Mutating a nanobody against the Doc toxin

An arginine on a strand of Doc, the bacterial Death on curing toxin, gave this binding site its character. With a lysine and another arginine from the helices, it formed a positively charged patch bordered by phenylalanines and aspartates. All structures and binding outcomes described here were computed, and none was tested by experiment.

Target sequence: MIVRIAAKAERDLEAIGDRIAVDNPARALGFVSELRDKCFGLADFPERFPLVPRYEAHGVRHRVHGSYLIFYRVQPEIVFHVLHGATDYADVRFAS

Starting nanobody (VHH) sequence: DVQLVESGGGLVQAGGSLRLSCAASGFTIKDADTYWGRQAPGKGREWVSFIDSYSGSTAYASSVKGRFTISRDNAKNTLYLQMNNLKPEDTALYYCAKEGPGGTRPRSSWGQGTQVTVSS

Residues were numbered sequentially along each chain, without an antibody numbering scheme. Mutations always refer to the binder, whose variable loops are called CDR1, CDR2 and CDR3.

At the start, the binder met the positive patch with salt bridges, which pair opposite charges. Its Asp33 paired with target Lys38 and Arg63, its Asp52 with Lys38, and its Glu99 with Arg48 and Arg63. Binder Tyr35, Trp47, Phe50 and Tyr54 supplied aromatic packing, and binder Arg107 paired with target Asp44. Each trial was built on, and compared with, the best design so far, called the parent.

Trial 1 introduced G102E and G103E in CDR3, and predicted binding was essentially unchanged. Both glycines had only grazed target Phe40. Glu102 packed against that ring, formed a salt bridge with target Arg36 and made a backbone hydrogen bond to target Asp37, while Glu103 found no lasting partner. Glu102 also brought its negative charge close to that of Asp37, which may have offset the gains. The starting design remained the parent.

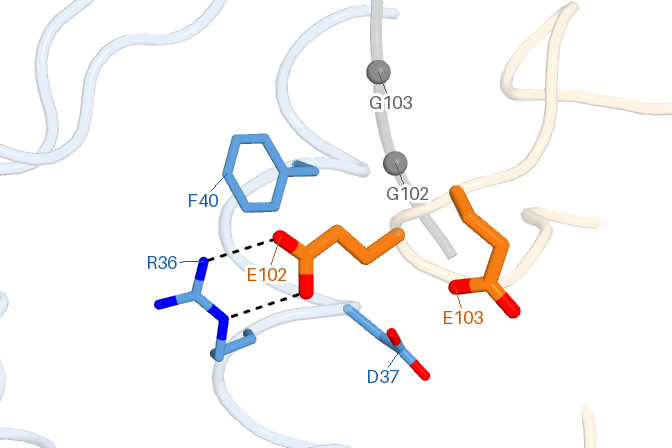
G102E and G103E near target Arg36, Asp37 and Phe40, with old side chains in gray, new ones in orange and target residues in blue. Each close-up shows one of several predicted models, with close polar atoms joined by dashes; only those that persist from model to model count as bonds in the text.

Trial 2 made D33K in CDR1, which greatly reduced predicted binding. Asp33 had paired with target Lys38 and Arg63, and a lysine there would probably be repelled by both. The variant could not be placed reliably on the target, so its contacts were unknown. It was dropped.

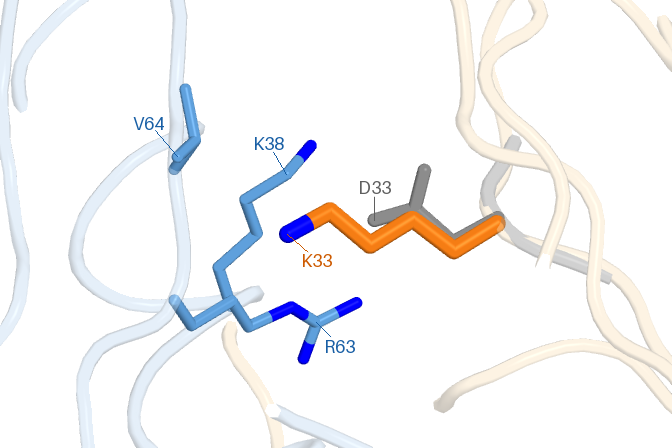
D33K near target Lys38, Arg63 and Val64, with the variant laid onto the parent's pose.

Trial 3 combined P101T and T104N in CDR3, and predicted binding improved. Pro101 had brushed target Asp37 and Phe40, whereas Thr101 packed against Asp37. Position 104 gained a light touch on Phe40. Farther along the loop, binder Arg105 and Pro106 settled against Phe40, and Arg105 hydrogen-bonded to the backbone of target Val3. Removing a rigid proline may have let the loop rearrange, although neither mutation was tested alone. This variant became the parent.

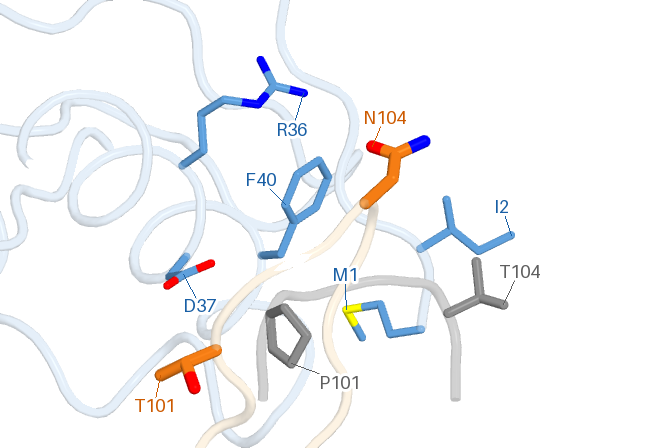
P101T and T104N with target Arg36, Asp37 and Phe40.

In trial 4, F50R and D52M in CDR2, with G102D and R105L in CDR3, were expected to reduce affinity sharply. Arg50 gave up the packing of Phe50 against target Arg48 and Phe49, and Met52 lost the salt bridge to target Lys38. The binder shifted, with Asp102 making a backbone hydrogen bond to Lys38 and Leu105 lying against target Asp44, Phe45 and Arg48. Even the unmutated binder Asp33 lost its salt bridges, and the new packing apparently could not compensate. The parent was kept.

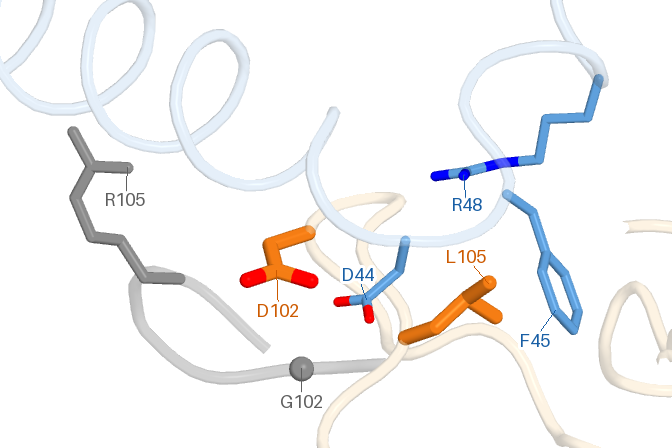
R105L and G102D with target Asp44, Phe45 and Arg48, the parent being laid onto the new pose.

Trial 5 paired Y54N in CDR2 with P106R in CDR3, and predicted binding fell steeply. Tyr54 had rested on target His65 and Gly66, but the smaller asparagine scarcely reached Gly66. Arg106 lost the proline's packing against target Asp37 and Phe40. The salt bridge from binder Asp52 and the hydrogen bond from binder Arg105 also disappeared. Either mutation could have contributed, and neither was retained.

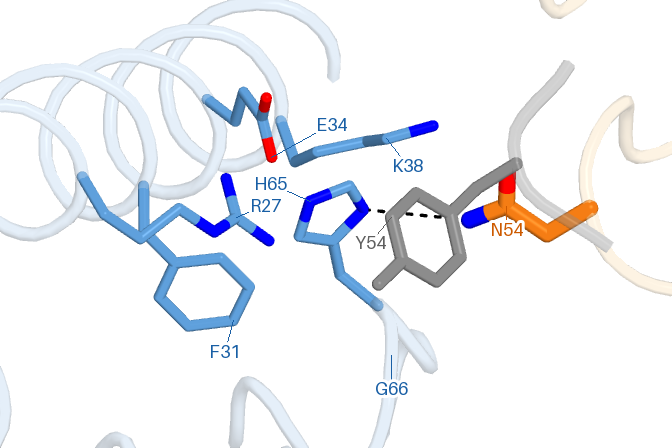
Y54N with target Phe31, Lys38, His65 and Gly66.

Trial 6 tested Y35R in CDR1, with a large reduction in predicted binding. Tyr35 had packed against target Phe45. Arginine replaced a flat ring with a flexible, positive side chain near target Arg48, plausibly a poor match in both shape and charge. No reliable binding arrangement emerged to confirm this, and the parent stood.

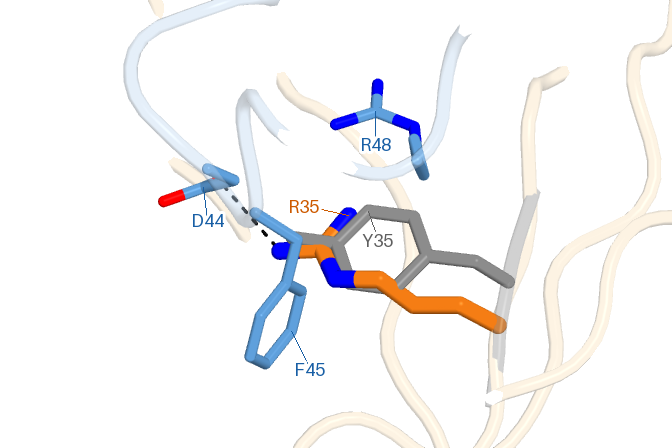
Y35R with target Asp44, Phe45 and Arg48.

Trial 7 made P106G in CDR3, a mutation expected to enhance affinity. Pro106 had packed against target Asp37 and Phe40, whereas glycine only skimmed Phe40, Ala43 and Asp44. Binder Arg105 let go of target Val3 and Phe40, and binder Arg45 of target Phe45, but binder Ser108 gained a backbone hydrogen bond to target Asp44. The contacts alone did not explain the improvement. Glycine allows backbone angles that proline forbids, so the loop may have adopted a less strained shape. P106G was carried forward with P101T and T104N.

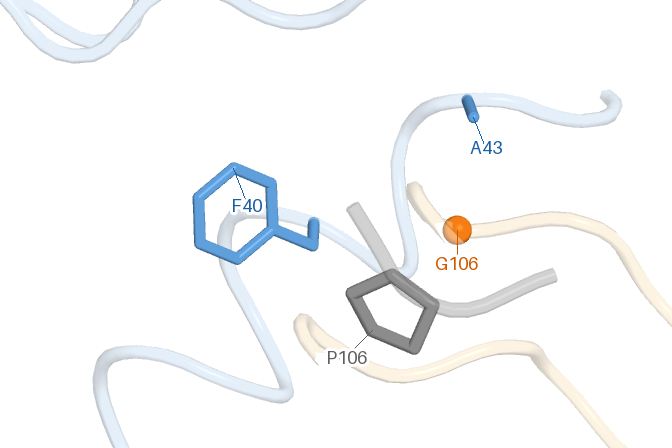
P106G near target Phe40 and Ala43, with the parent laid onto the new pose.

Trial 8 brought together S53D in CDR2 and G102A, N104T and R105G in CDR3, leaving predicted binding about the same. Asp53 turned a faint contact with target Lys38 into a salt bridge. Ala102 kept the backbone hydrogen bond to target Asp37 and added packing against Phe40, while Thr104 and Gly105 had no stable contacts. Since binder Asp33 and Asp52 already engaged Lys38, another acid may have had little to add. The parent stayed.

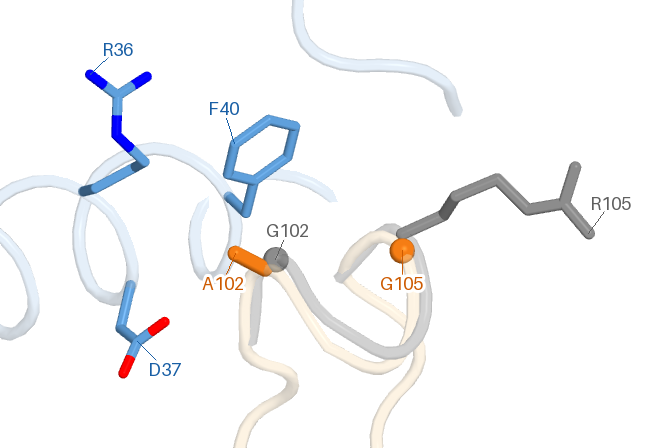
G102A and R105G with target Arg36, Asp37 and Phe40.

Trial 9 spread Y35A, A59L, E99Q and G100P across the three loops, and predicted binding was much reduced. Ala35 lost the aromatic packing against target Phe45. Gln99 could hydrogen-bond to target Arg48 but, being neutral, could not keep the salt bridges to Arg48 and Arg63. These losses seem to have outweighed the gains, which included Leu59 against target Phe49, Pro100 against target Gly41 and a salt bridge from binder Asp52 to Arg63. The set was discarded.

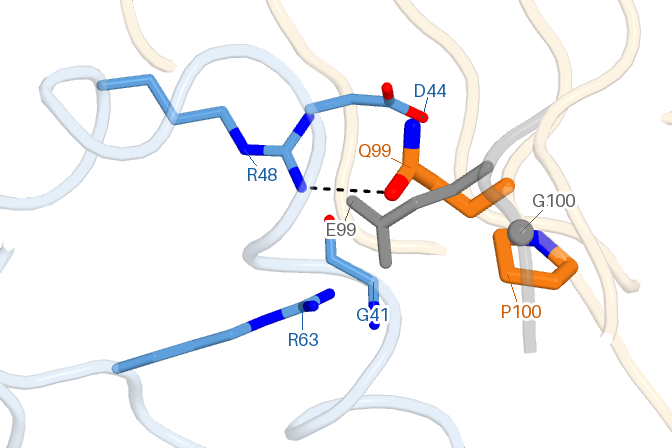
E99Q and G100P with target Gly41, Asp44, Arg48 and Arg63.

Trial 10 made D31N in CDR1 with G103P, G106P and R107I in CDR3, which reduced predicted binding. Position 31 stayed clear of the target, Pro103 gained packing against target Phe40, and positions 106 and 107 remained in glancing contact around target Asp44. These contacts offered no clear cause. The prolines may have constrained the loop, or the charge of Arg107 may have been useful near Asp44. None of the mutations was kept.

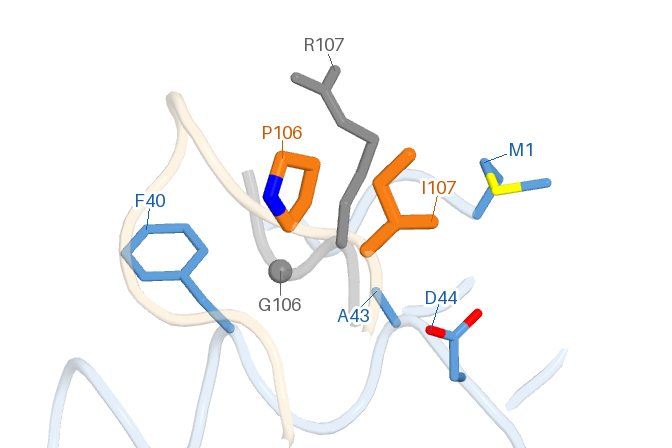
G106P and R107I with target Met1, Phe40, Ala43 and Asp44.

Trial 11 tested T101G in CDR3, and predicted binding was effectively unchanged. The threonine's packing against target Asp37 gave way to light contact with Asp37 and Phe40. This suggested that the threonine side chain itself had contributed little to the gain in trial 3. The parent retained Thr101.

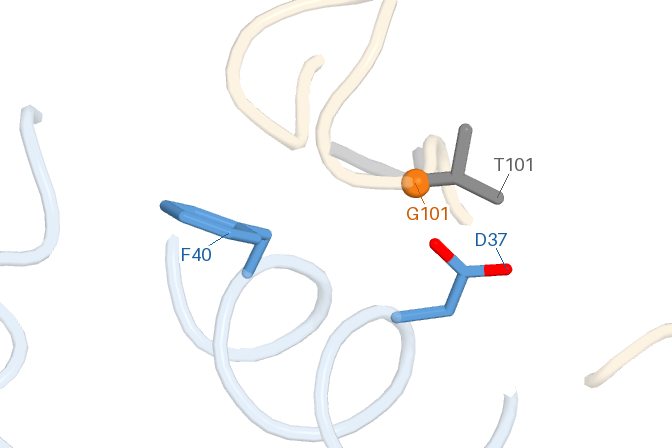
T101G beside target Asp37 and Phe40.

In trial 12, F50D, D52V and Y54K in CDR2 joined E99H in CDR3, and predicted binding dropped greatly. Asp50 traded aromatic packing for a salt bridge with target Arg48. Val52 could not pair with target Lys38, and Lys54 left the surface formed by target Phe31, His65 and Gly66. His99 hydrogen-bonded to target Asp44 but lost the glutamate's salt bridges to Arg48 and Arg63. With so much altered, no single mutation could be blamed, and the parent was retained.

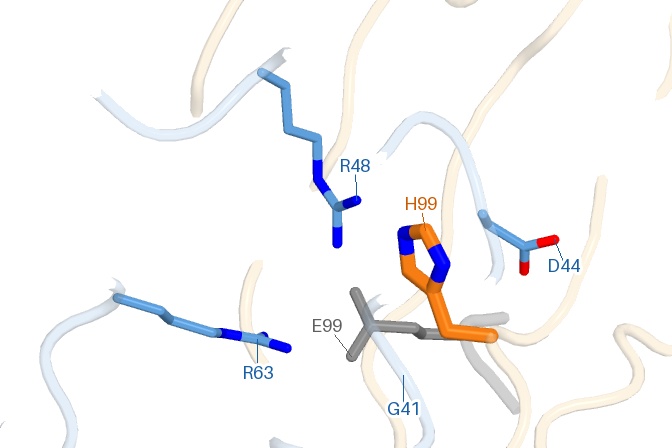
E99H with target Gly41, Asp44, Arg48 and Arg63.

Trial 13 combined Y54E in CDR2 with T101S in CDR3 and was expected to reduce affinity. Ser101 packed against target Asp37 as threonine had. Glu54 only brushed target His65, where tyrosine had covered Phe31, His65 and Gyl66's position on the adjoining loop. Because position 101 had tolerated even glycine, loss of the ring was the likelier cause. The variant was set aside.

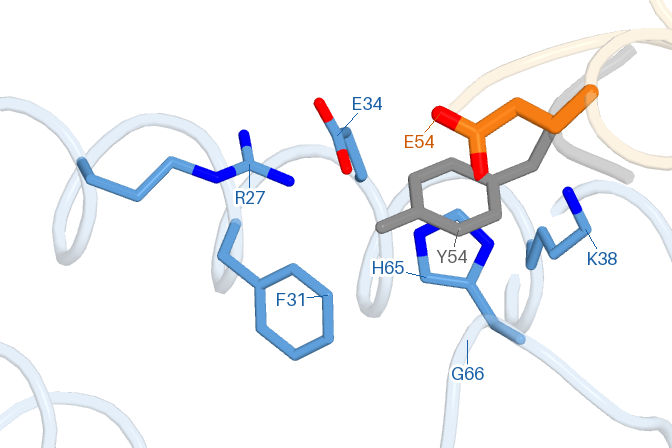
Y54E with target Phe31, Glu34, His65 and Gly66.

Trial 14 made T101K in CDR3, with no appreciable change in predicted binding. Lysine packed against target Asp37, like threonine, but formed no salt bridge with it. Placing opposite charges near each other evidently did not guarantee that they would pair. Thr101 again stayed.

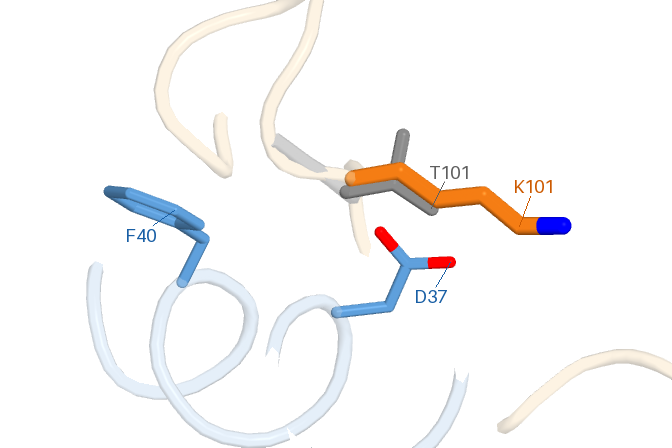
T101K beside target Asp37 and Phe40.

Trial 15 introduced Y54I in CDR2 and R105V in CDR3, and predicted binding was strongly reduced. Val105 packed against target Asp37 and Phe40, where arginine had merely grazed Ala43. Ile54 kept only a slight touch on target His65. Isoleucine is hydrophobic but shorter than tyrosine and lacks its flat face, so shape probably mattered here, although an effect of R105V could not be excluded. Both mutations were dropped.

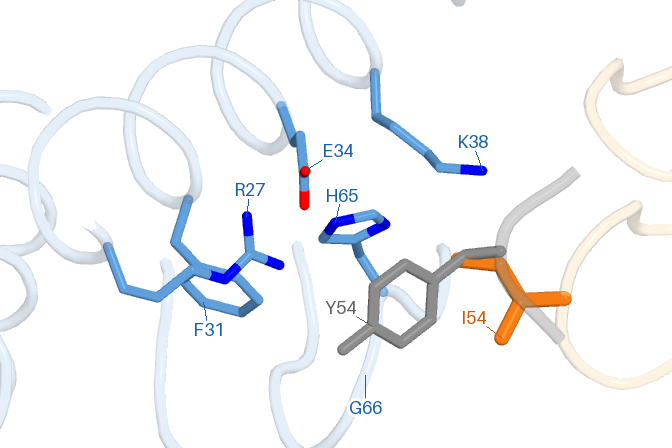
Y54I with target Phe31, His65 and Gly66.

Trial 16 tested D52Y in CDR2, which reduced predicted binding. The tyrosine packed against target Phe49 and Val64, and binder Asp33 gained packing against target Lys38, but the salt bridge from position 52 to Lys38 was gone. This single mutation suggested that the charge pair was worth more than added aromatic surface. Asp52 was kept.

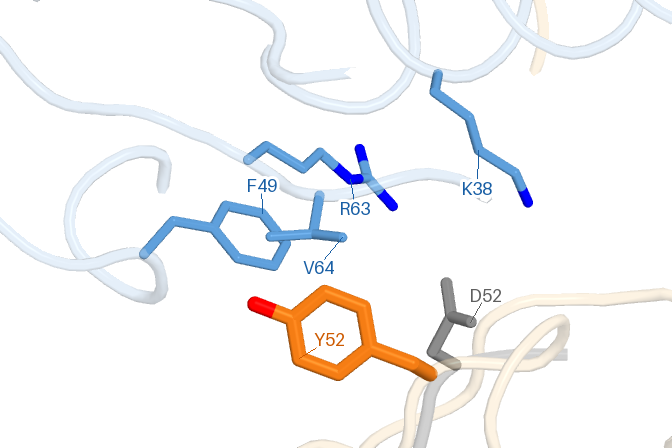
D52Y with target Lys38, Phe49, Arg63 and Val64.

Trial 17 combined D31N in CDR1 with G102E, G103E and N104T in CDR3, and predicted binding improved. Glu102 preserved the glycine's backbone hydrogen bond to target Asp37, packed against target Arg36 and Phe40, and formed a salt bridge with Arg36, despite the like charge of Asp37 nearby. Positions 31, 103 and 104 had no persistent target contact before or after. Glu102 was thus the visible change, yet the same glutamates had made no difference in trial 1. The altered loop may have seated them better, or D31N and N104T may have helped indirectly. All four mutations were kept.

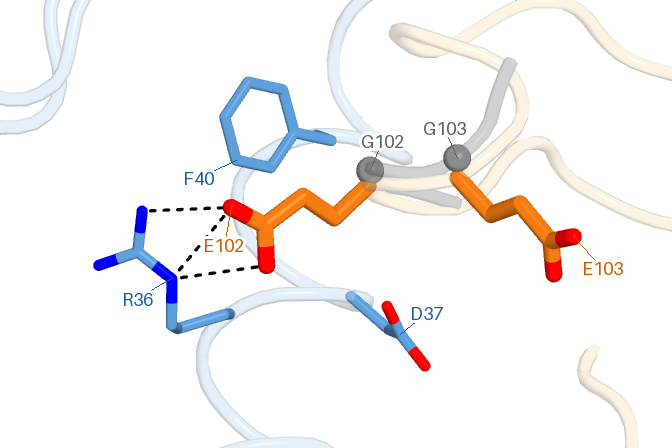
G102E and G103E with target Arg36, Asp37 and Phe40.

The trial 17 variant was the best design overall, with a confidently modelled interface and predicted binding far better than at the start. It carried D31N, P101T, G102E, G103E and P106G, position 104 having returned to threonine.

Final sequence: DVQLVESGGGLVQAGGSLRLSCAASGFTIKNADTYWGRQAPGKGREWVSFIDSYSGSTAYASSVKGRFTISRDNAKNTLYLQMNNLKPEDTALYYCAKEGTEETRGRSSWGQGTQVTVSS

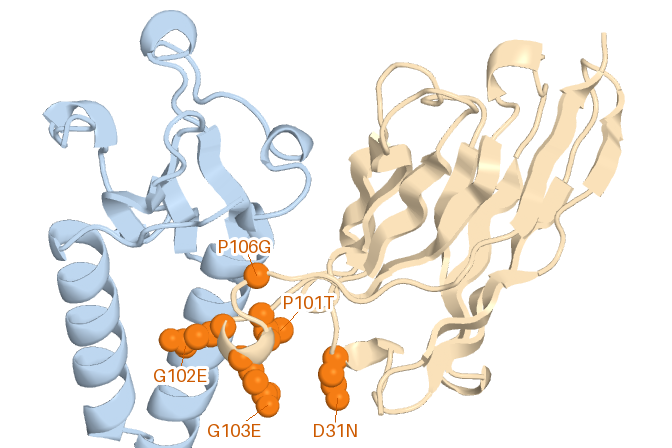
The whole final complex, with the target in pale blue, the binder in pale orange and side chains that differ from the start as orange spheres.

Against this target, the predictions favored acidic side chains facing the positive patch: binder Asp33 at target Lys38 and Arg63, Asp52 at Lys38, and Glu99 at Arg48 and Arg63. Around these they favored aromatic rings, with binder Tyr35 on target Phe45, Phe50 on Arg48 and Phe49, and Tyr54 on His65 and Gly66. Single mutations supported positions 33, 35 and 52, while the evidence for 50, 54 and 99 came from combinations. The binder's framework Trp47 also packed against target Phe45 and Arg48 but was never varied.

In CDR3, the predictions favored glycine over proline at 106 and accepted threonine, glycine or lysine at 101. Glutamate at 102, reaching target Arg36 and Phe40, suited the final loop. The changes to avoid were neutralizing or reversing the central acids and replacing the interface rings with small, aliphatic or charged side chains, since every variant that did so had reduced predicted binding, even when it made new contacts elsewhere.